Side chains for a minibinder against a Colletotrichum glyoxalase-family protein

A tryptophan on a beta strand, its broad ring available to a partner, was the landmark of this site on a glyoxalase/bleomycin resistance protein/dioxygenase from Colletotrichum. A 67-residue minibinder faced it and the surrounding loops. Nothing was measured at the bench: every structure and outcome here was computed.

Target sequence: MSIDHIGLYVPASIYKATVAWYVAALAPIGFKKFVEPNEYTCGLGVQRPDFWIAGHKADKANIPLHIAFKADNRKVIDEFHKAALAAGGKDNGAPGLRPQYRPDYYGAFVFDPSGNNVEVVCLKPEVTEEK

Starting binder: SEFRELLKAFTDQMNAANPKTPEEFFKKANQIFKKYRGMMFTGDEFFELRRVFTAVYDRWEARQAQQ

In silico complex, binder last:
Amino acid sequence: MSIDHIGLYVPASIYKATVAWYVAALAPIGFKKFVEPNEYTCGLGVQRPDFWIAGHKADKANIPLHIAFKADNRKVIDEFHKAALAAGGKDNGAPGLRPQYRPDYYGAFVFDPSGNNVEVVCLKPEVTEEK
Amino acid sequence: SEFRELLKAFTDQMNAANPKTPEEFFKKANQIFKKYRGMMFTGDEFFELRRVFTAVYDRWEARQAQQ
Repeated sequence: MSIDHIGLYVPASIYKATVAWYVAALAPIGFKKFVEPNEYTCGLGVQRPDFWIAGHKADKANIPLHIAFKADNRKVIDEFHKAALAAGGKDNGAPGLRPQYRPDYYGAFVFDPSGNNVEVVCLKPEVTEEK
Repeated sequence: SEFRELLKAFTDQMNAANPKTPEEFFKKANQIFKKYRGMMFTGDEFFELRRVFTAVYDRWEARQAQQ
């Protein structure tokens, strides 16, 4: 089972800042902007646009989402956390093991500009030949 | 409507251009969209745009695999 794509709605006033945050925070997993149909809509992703961000004028508060991206090694998790905080995210969990979830679960959590809980997680065993 | 003109222009021009790489595909798509900057999409328009974009990209990708 897999998600084909996501549409994230954010207040139009923070659309540009939100896009910049995701490009910076998720650069360690290869995230980039592919297409920008207008000033309030873009498609991001690794291989193709499958993570879409749109601005809206509604003044309703969004209920925060939790999104976890997979990574292949623990170094990428550390890089994500550093990049996401440097871009202005709010710390929600330093890189580390969470064995109560499963053995080898290594993740980090940062809130995006809208308060969504963004995680990057590595589920692979630690490499014993790591240099 | 301007939104319908955008969807038609995107679909027709991407089919005619037949870009050779994903990078060329996205470059051409962004050039087409540049003519329509200044619009803010409604929720329904955003949903429709994503669906149309994906369909055009998937059709283009399938043509590359058959050639």

Each design was made by mutating the incumbent, the best binder so far, and was judged against it.

The first design combined F26Y and N30I in the binder's second helix with R50H in its third. Phe26 had rested on the target's Phe34 and Pro49, Asn30 had hydrogen-bonded to the target's backbone, and Arg50 had lain against the target's tryptophan, Trp52. The prediction was strongly unfavorable. The binder could not be placed reliably, and no single mutation could be blamed.

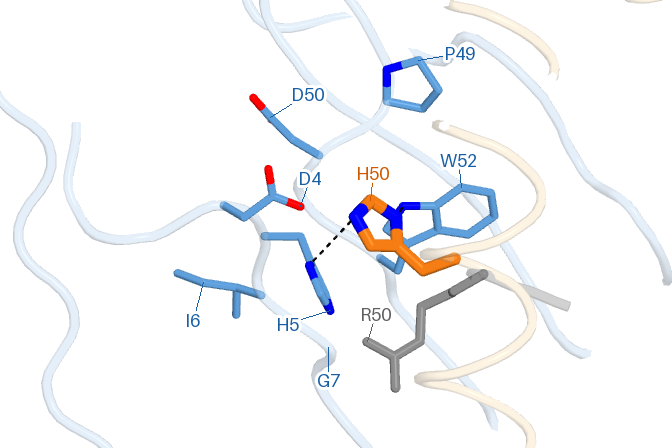
R50H near the target's His5 and Trp52, with the old side chain gray, the new one orange and target residues blue. These views use one predicted model apiece and draw its polar contacts as dashes; the text goes by what most predictions agree on, which may be fewer bonds.

F26M alone replaced the ring touching the target's Phe34 and Pro49 with a flexible hydrophobic chain. This variant looked like a worse binder than the incumbent in the model. Its position on the target was uncertain, but a flat ring plausibly suited those cyclic neighbors better than methionine did.

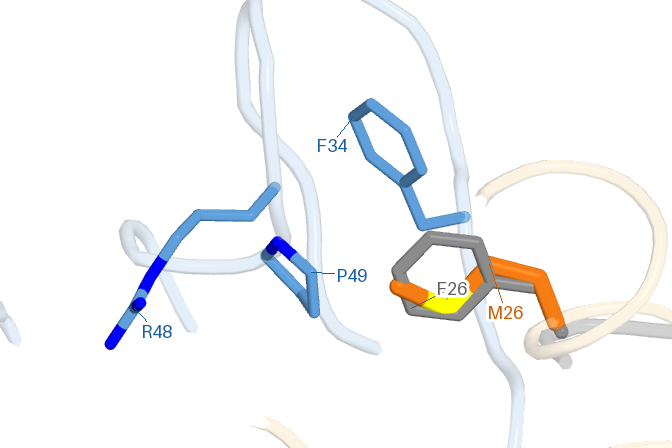
F26M beside the target's Phe34, Arg48 and Pro49.

D58N removed the charge from a third-helix aspartate that had formed a salt bridge with the target's Arg48. Predicted affinity stayed about where it was, and the mutation was not kept. Asn58 had no lasting partner and the binder's Phe33 left the target's Val35. Meanwhile the binder's Phe26 reached the target's Val35 and Arg48, and the backbone of its Gly43 hydrogen-bonded to the target's Tyr9. The salt bridge was perhaps worth little, or these shifts made up for it.

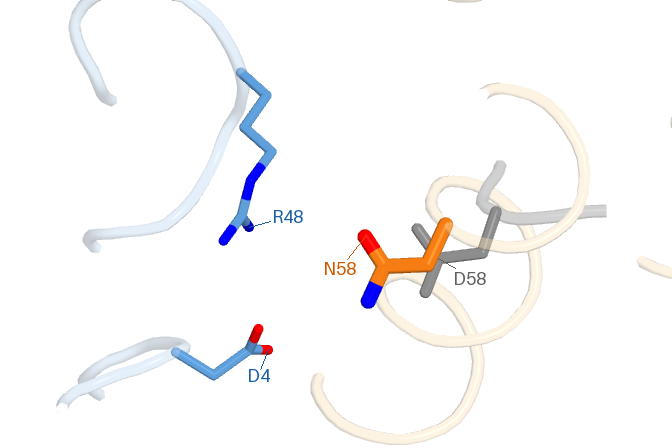
D58N near the target's Asp4 and Arg48.

A29M, F33E and M40V came together. In the binder's second helix, Ala29 had made no consistent contact, while Phe33 had covered the target's Val35 and Pro37. Met40, in the following loop, had leaned on the target's Tyr40 and Lys57. The computed effect was highly unfavorable, and no dependable complex emerged. Putting glutamate against a nonpolar patch was a plausible cause, though it was never tested alone.

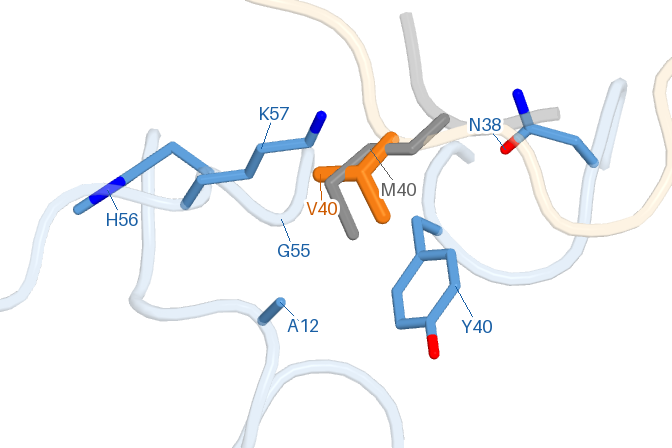
M40V near the target's Tyr40 and Lys57.

N30V changed only the asparagine that had touched the target's Val35 and hydrogen-bonded to the backbone on either side, at Phe34 and Glu36. The variant was predicted to be a far worse binder than the incumbent. It had no trustworthy placement. Valine's side chain cannot form hydrogen bonds, so the target's backbone groups probably lost a partner that had helped position the helix.

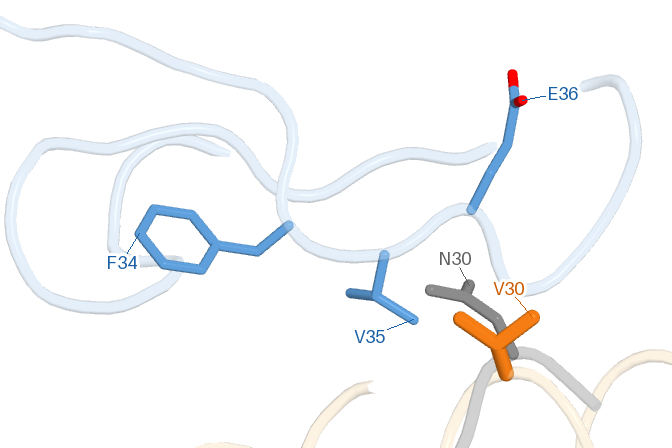
N30V alongside the target's Phe34, Val35 and Glu36.

N30W, M40F and Y57W enlarged that same asparagine, the methionine on the target's Tyr40 and Lys57, and a third-helix tyrosine lying against the target's Arg48. With these mutations, modelled affinity fell sharply, and the binding geometry was unresolved. Losing Asn30 might have been enough, given N30V, so this said little about the other substitutions.

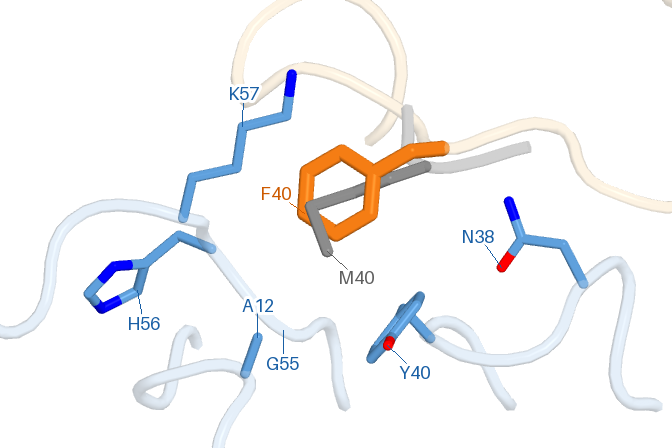
M40F near the target's Ala12, Tyr40 and Lys57.

F53W expanded a third-helix ring that had nestled among the target's Val35, Pro49 and Trp52. The change was computed to be unfavorable, leaving the starting design as the incumbent. There was no reliable arrangement to inspect, but the space that held phenylalanine may have been too tight for tryptophan.

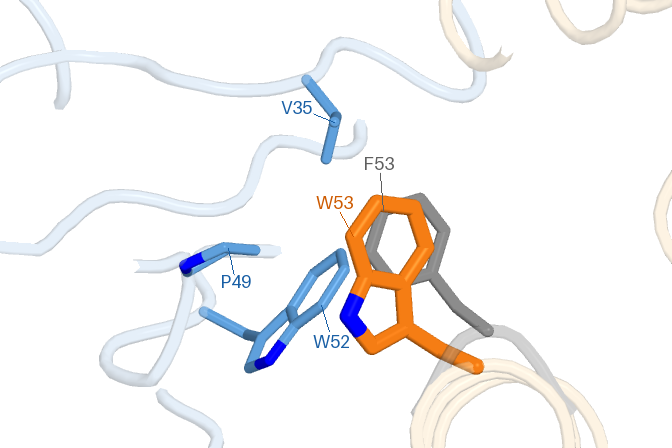
F53W among the target's Val35, Pro49 and Trp52.

R50I exchanged the arginine lying on the target's Trp52 for a compact hydrophobic residue. In the model, this looked like a better binder, and it became the incumbent. Ile50 touched the target's His5 as well as Trp52, probably covering them without the cost of partly burying a charge. Elsewhere, the binder's Phe26 gained the target's Val35 and Arg48, its Phe33 lost Val35, and its Phe41 backbone hydrogen-bonded to the target's Tyr9.

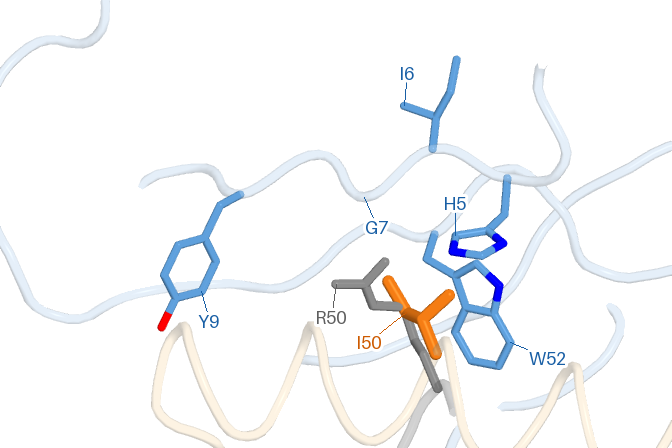
R50I near the target's His5, Gly7 and Trp52.

Next door in the third helix, L49F replaced a leucine that had touched the target's Pro37. Predicted affinity rose, and the mutation was carried forward with R50I. Phe49 reached both Pro37 and Trp52 of the target, suggesting that the ring filled space between them. The binder's Phe33 also regained the target's Val35, and its Arg37 formed a backbone-to-backbone hydrogen bond with the target's Glu39, although the binder's Met39 and Phe41 let go of the target's Asn38.

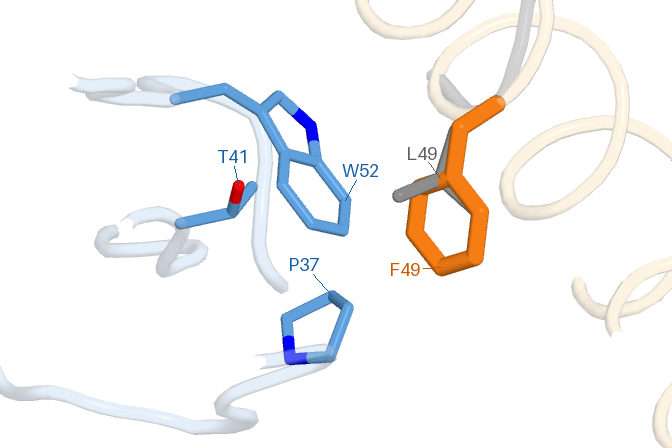
L49F beside the target's Pro37, Thr41 and Trp52.

F41W altered a binder loop residue whose ring had sat on the target's Pro37 and Thr41 while its backbone bonded to Tyr9. The prediction was unfavorable. Trp41 kept the packing, but the Tyr9 bond disappeared, as did the backbone bond between the binder's Arg37 and the target's Glu39. The bigger ring may have nudged the loop out of position.

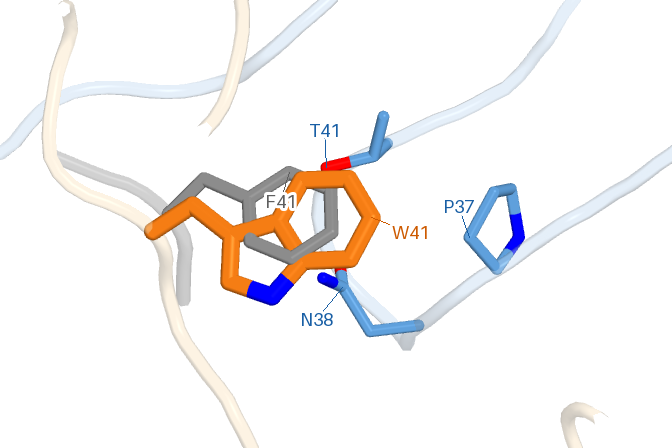
F41W near the target's Pro37, Asn38 and Thr41.

N18D put a negative charge on a binder loop position that had no regular contact with the target. The modelled variant looked like neither a better nor a worse binder than the incumbent and was set aside. Asp18 also stayed clear of the target, which likely explained the result.

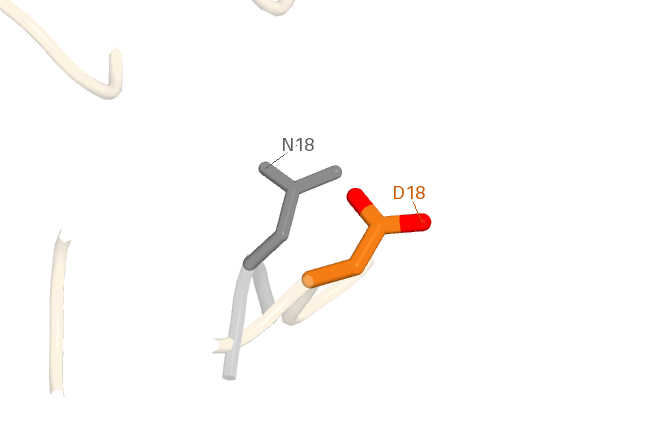
N18D, with no target residue close enough to be drawn.

F26L, R37V and M40F were applied together. The binder's Phe26 had spanned the target's Phe34, Val35, Arg48 and Pro49. Its Arg37 had held the target's Glu39 through packing, a salt bridge and the backbone bond, and its Met40 had lain on the target's Tyr40 and Lys57. Expected affinity dropped steeply. Leu26 reached only Phe34 and Pro49, and Val37 kept only the backbone bond. Those losses apparently outweighed Phe40's added contact with the target's Ala12 and a restored bond from the binder's Met39 backbone to the target's Asn38, though each mutation's share was unknown.

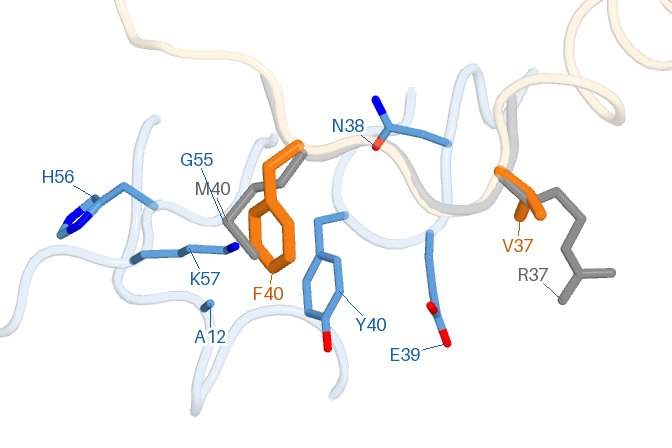
M40F and R37V near the target's Ala12, Glu39, Tyr40 and Lys57.

F41I put a branched aliphatic side chain in place of the loop ring on the target's Pro37 and Thr41. Its computed effect was unfavorable. Ile41 only grazed the target's Tyr9, Pro37, Asn38 and Thr41, and was probably too short to fill the ring's place. New contacts from the binder's Met39 and Phe47 to the target's Asn38 and Tyr9, respectively, did not appear to compensate.

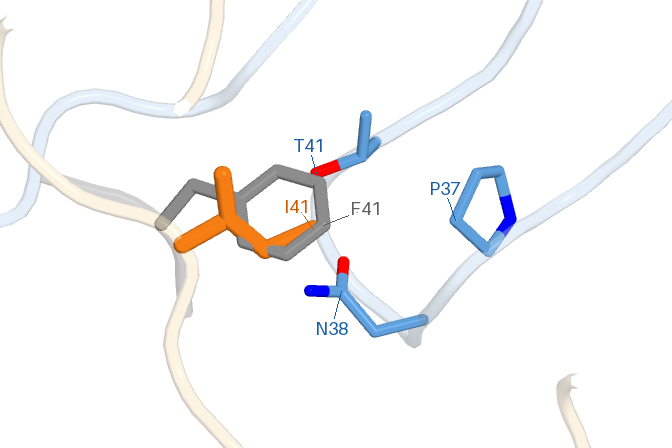
F41I near the target's Pro37, Asn38 and Thr41.

F41L offered leucine in place of that same ring on the target's Pro37 and Thr41. The variant was predicted to bind less well than the incumbent. Leu41 preserved the backbone bond to the target's Tyr9 but lost the packing, and the binder's Phe46 slipped off the target's Leu8. With larger and smaller replacements both falling behind, phenylalanine seemed the closest fit in size and shape.

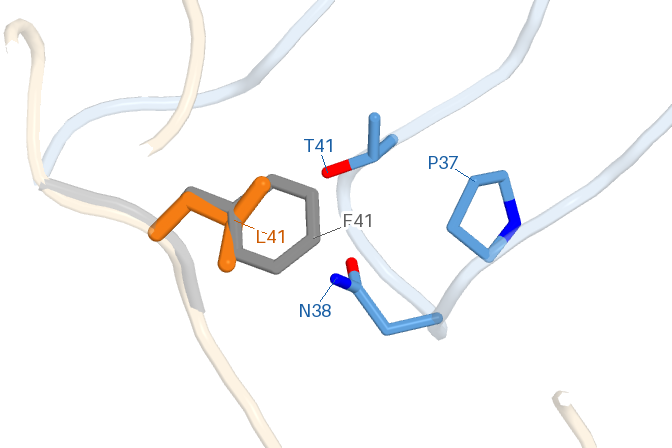
F41L near the target's Pro37, Asn38 and Thr41.

G38K in the binder's loop was combined with F47P and T54N in its third helix. Gly38 and Phe47 had lacked stable partners, and Thr54 had only brushed the target's Asp4, His5 and Arg48. Computed affinity rose, and all three mutations joined the incumbent. Lys38 formed a salt bridge with the target's Glu39, Asn54 hydrogen-bonded to the target's Arg48, and Pro47 skimmed the target's Tyr9. The binder's Asp58 also no longer sat near the target's like-charged Asp4. These polar changes may have outweighed the loss of Phe41's bond to Tyr9 and Phe46's contact with Leu8, but no mutation could be credited individually.

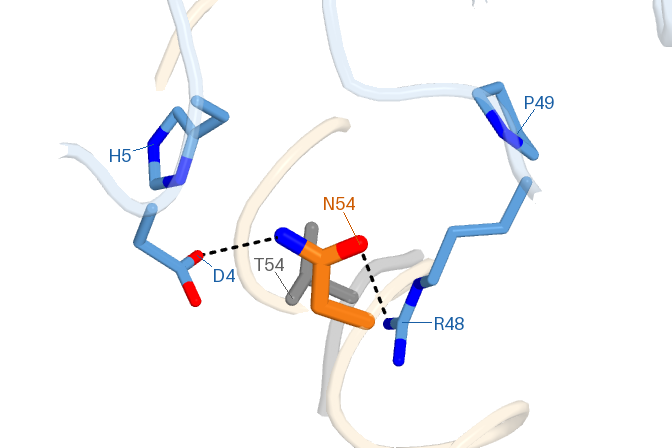
T54N near the target's Asp4, His5 and Arg48.

M40W swapped the loop methionine on the target's Tyr40 and Lys57 for tryptophan. It had no appreciable predicted effect, so methionine stayed. Trp40 kept those neighbors and added the target's Ala12, suggesting that extra contact here bought little.

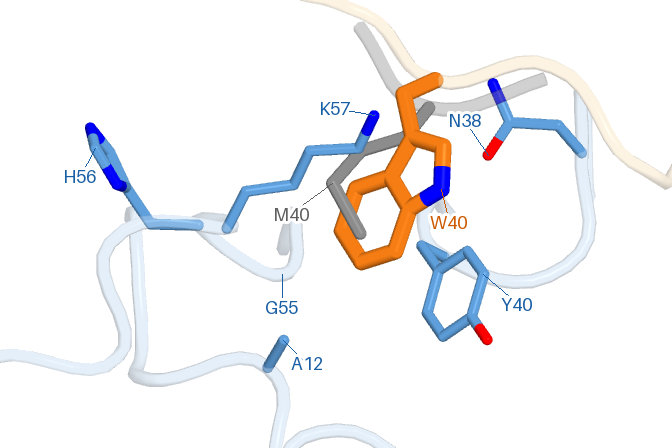
M40W near the target's Ala12, Tyr40 and Lys57.

The best design overall carried G38K, F47P, L49F, R50I and T54N, and was predicted to bind far better than the start.

Final binder: SEFRELLKAFTDQMNAANPKTPEEFFKKANQIFKKYRKMMFTGDEFPEFIRVFNAVYDRWEARQAQQ

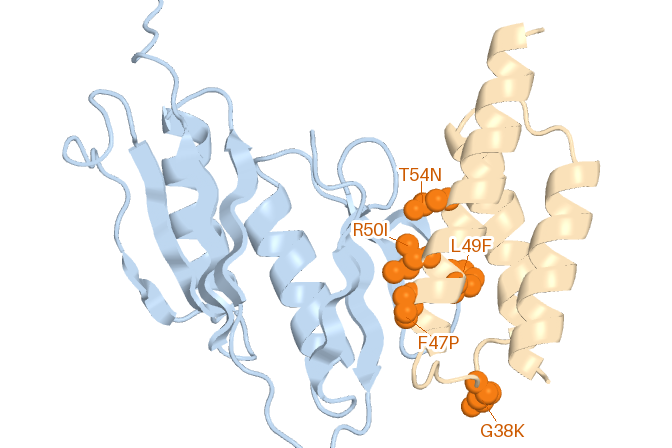
The whole final complex, with the target pale blue, the binder pale orange and side chains that differ from the start as orange spheres.

The predictions favored a closely fitted hydrophobic face over the target's Trp52, built from the binder's Phe46, Phe49, Ile50 and Phe53. Phenylalanines at binder positions 26, 33 and 41 extended that face over the target's Phe34, Val35, Pro37, Thr41 and Pro49, while the binder's Asn30 supplied an amide for the target's backbone. Polar partners completed the preferred interface: the binder's Arg37 and Lys38 for the target's Glu39, and its Asn54 for the target's Arg48. The charge at binder position 58 appeared dispensable, and position 40 accepted methionine or tryptophan. The changes to avoid, by these predictions, were a hydrophobic replacement for Asn30, loss of the ring at 26 or 41, tryptophan at 41 or 53 and, less certainly, a charge at 33.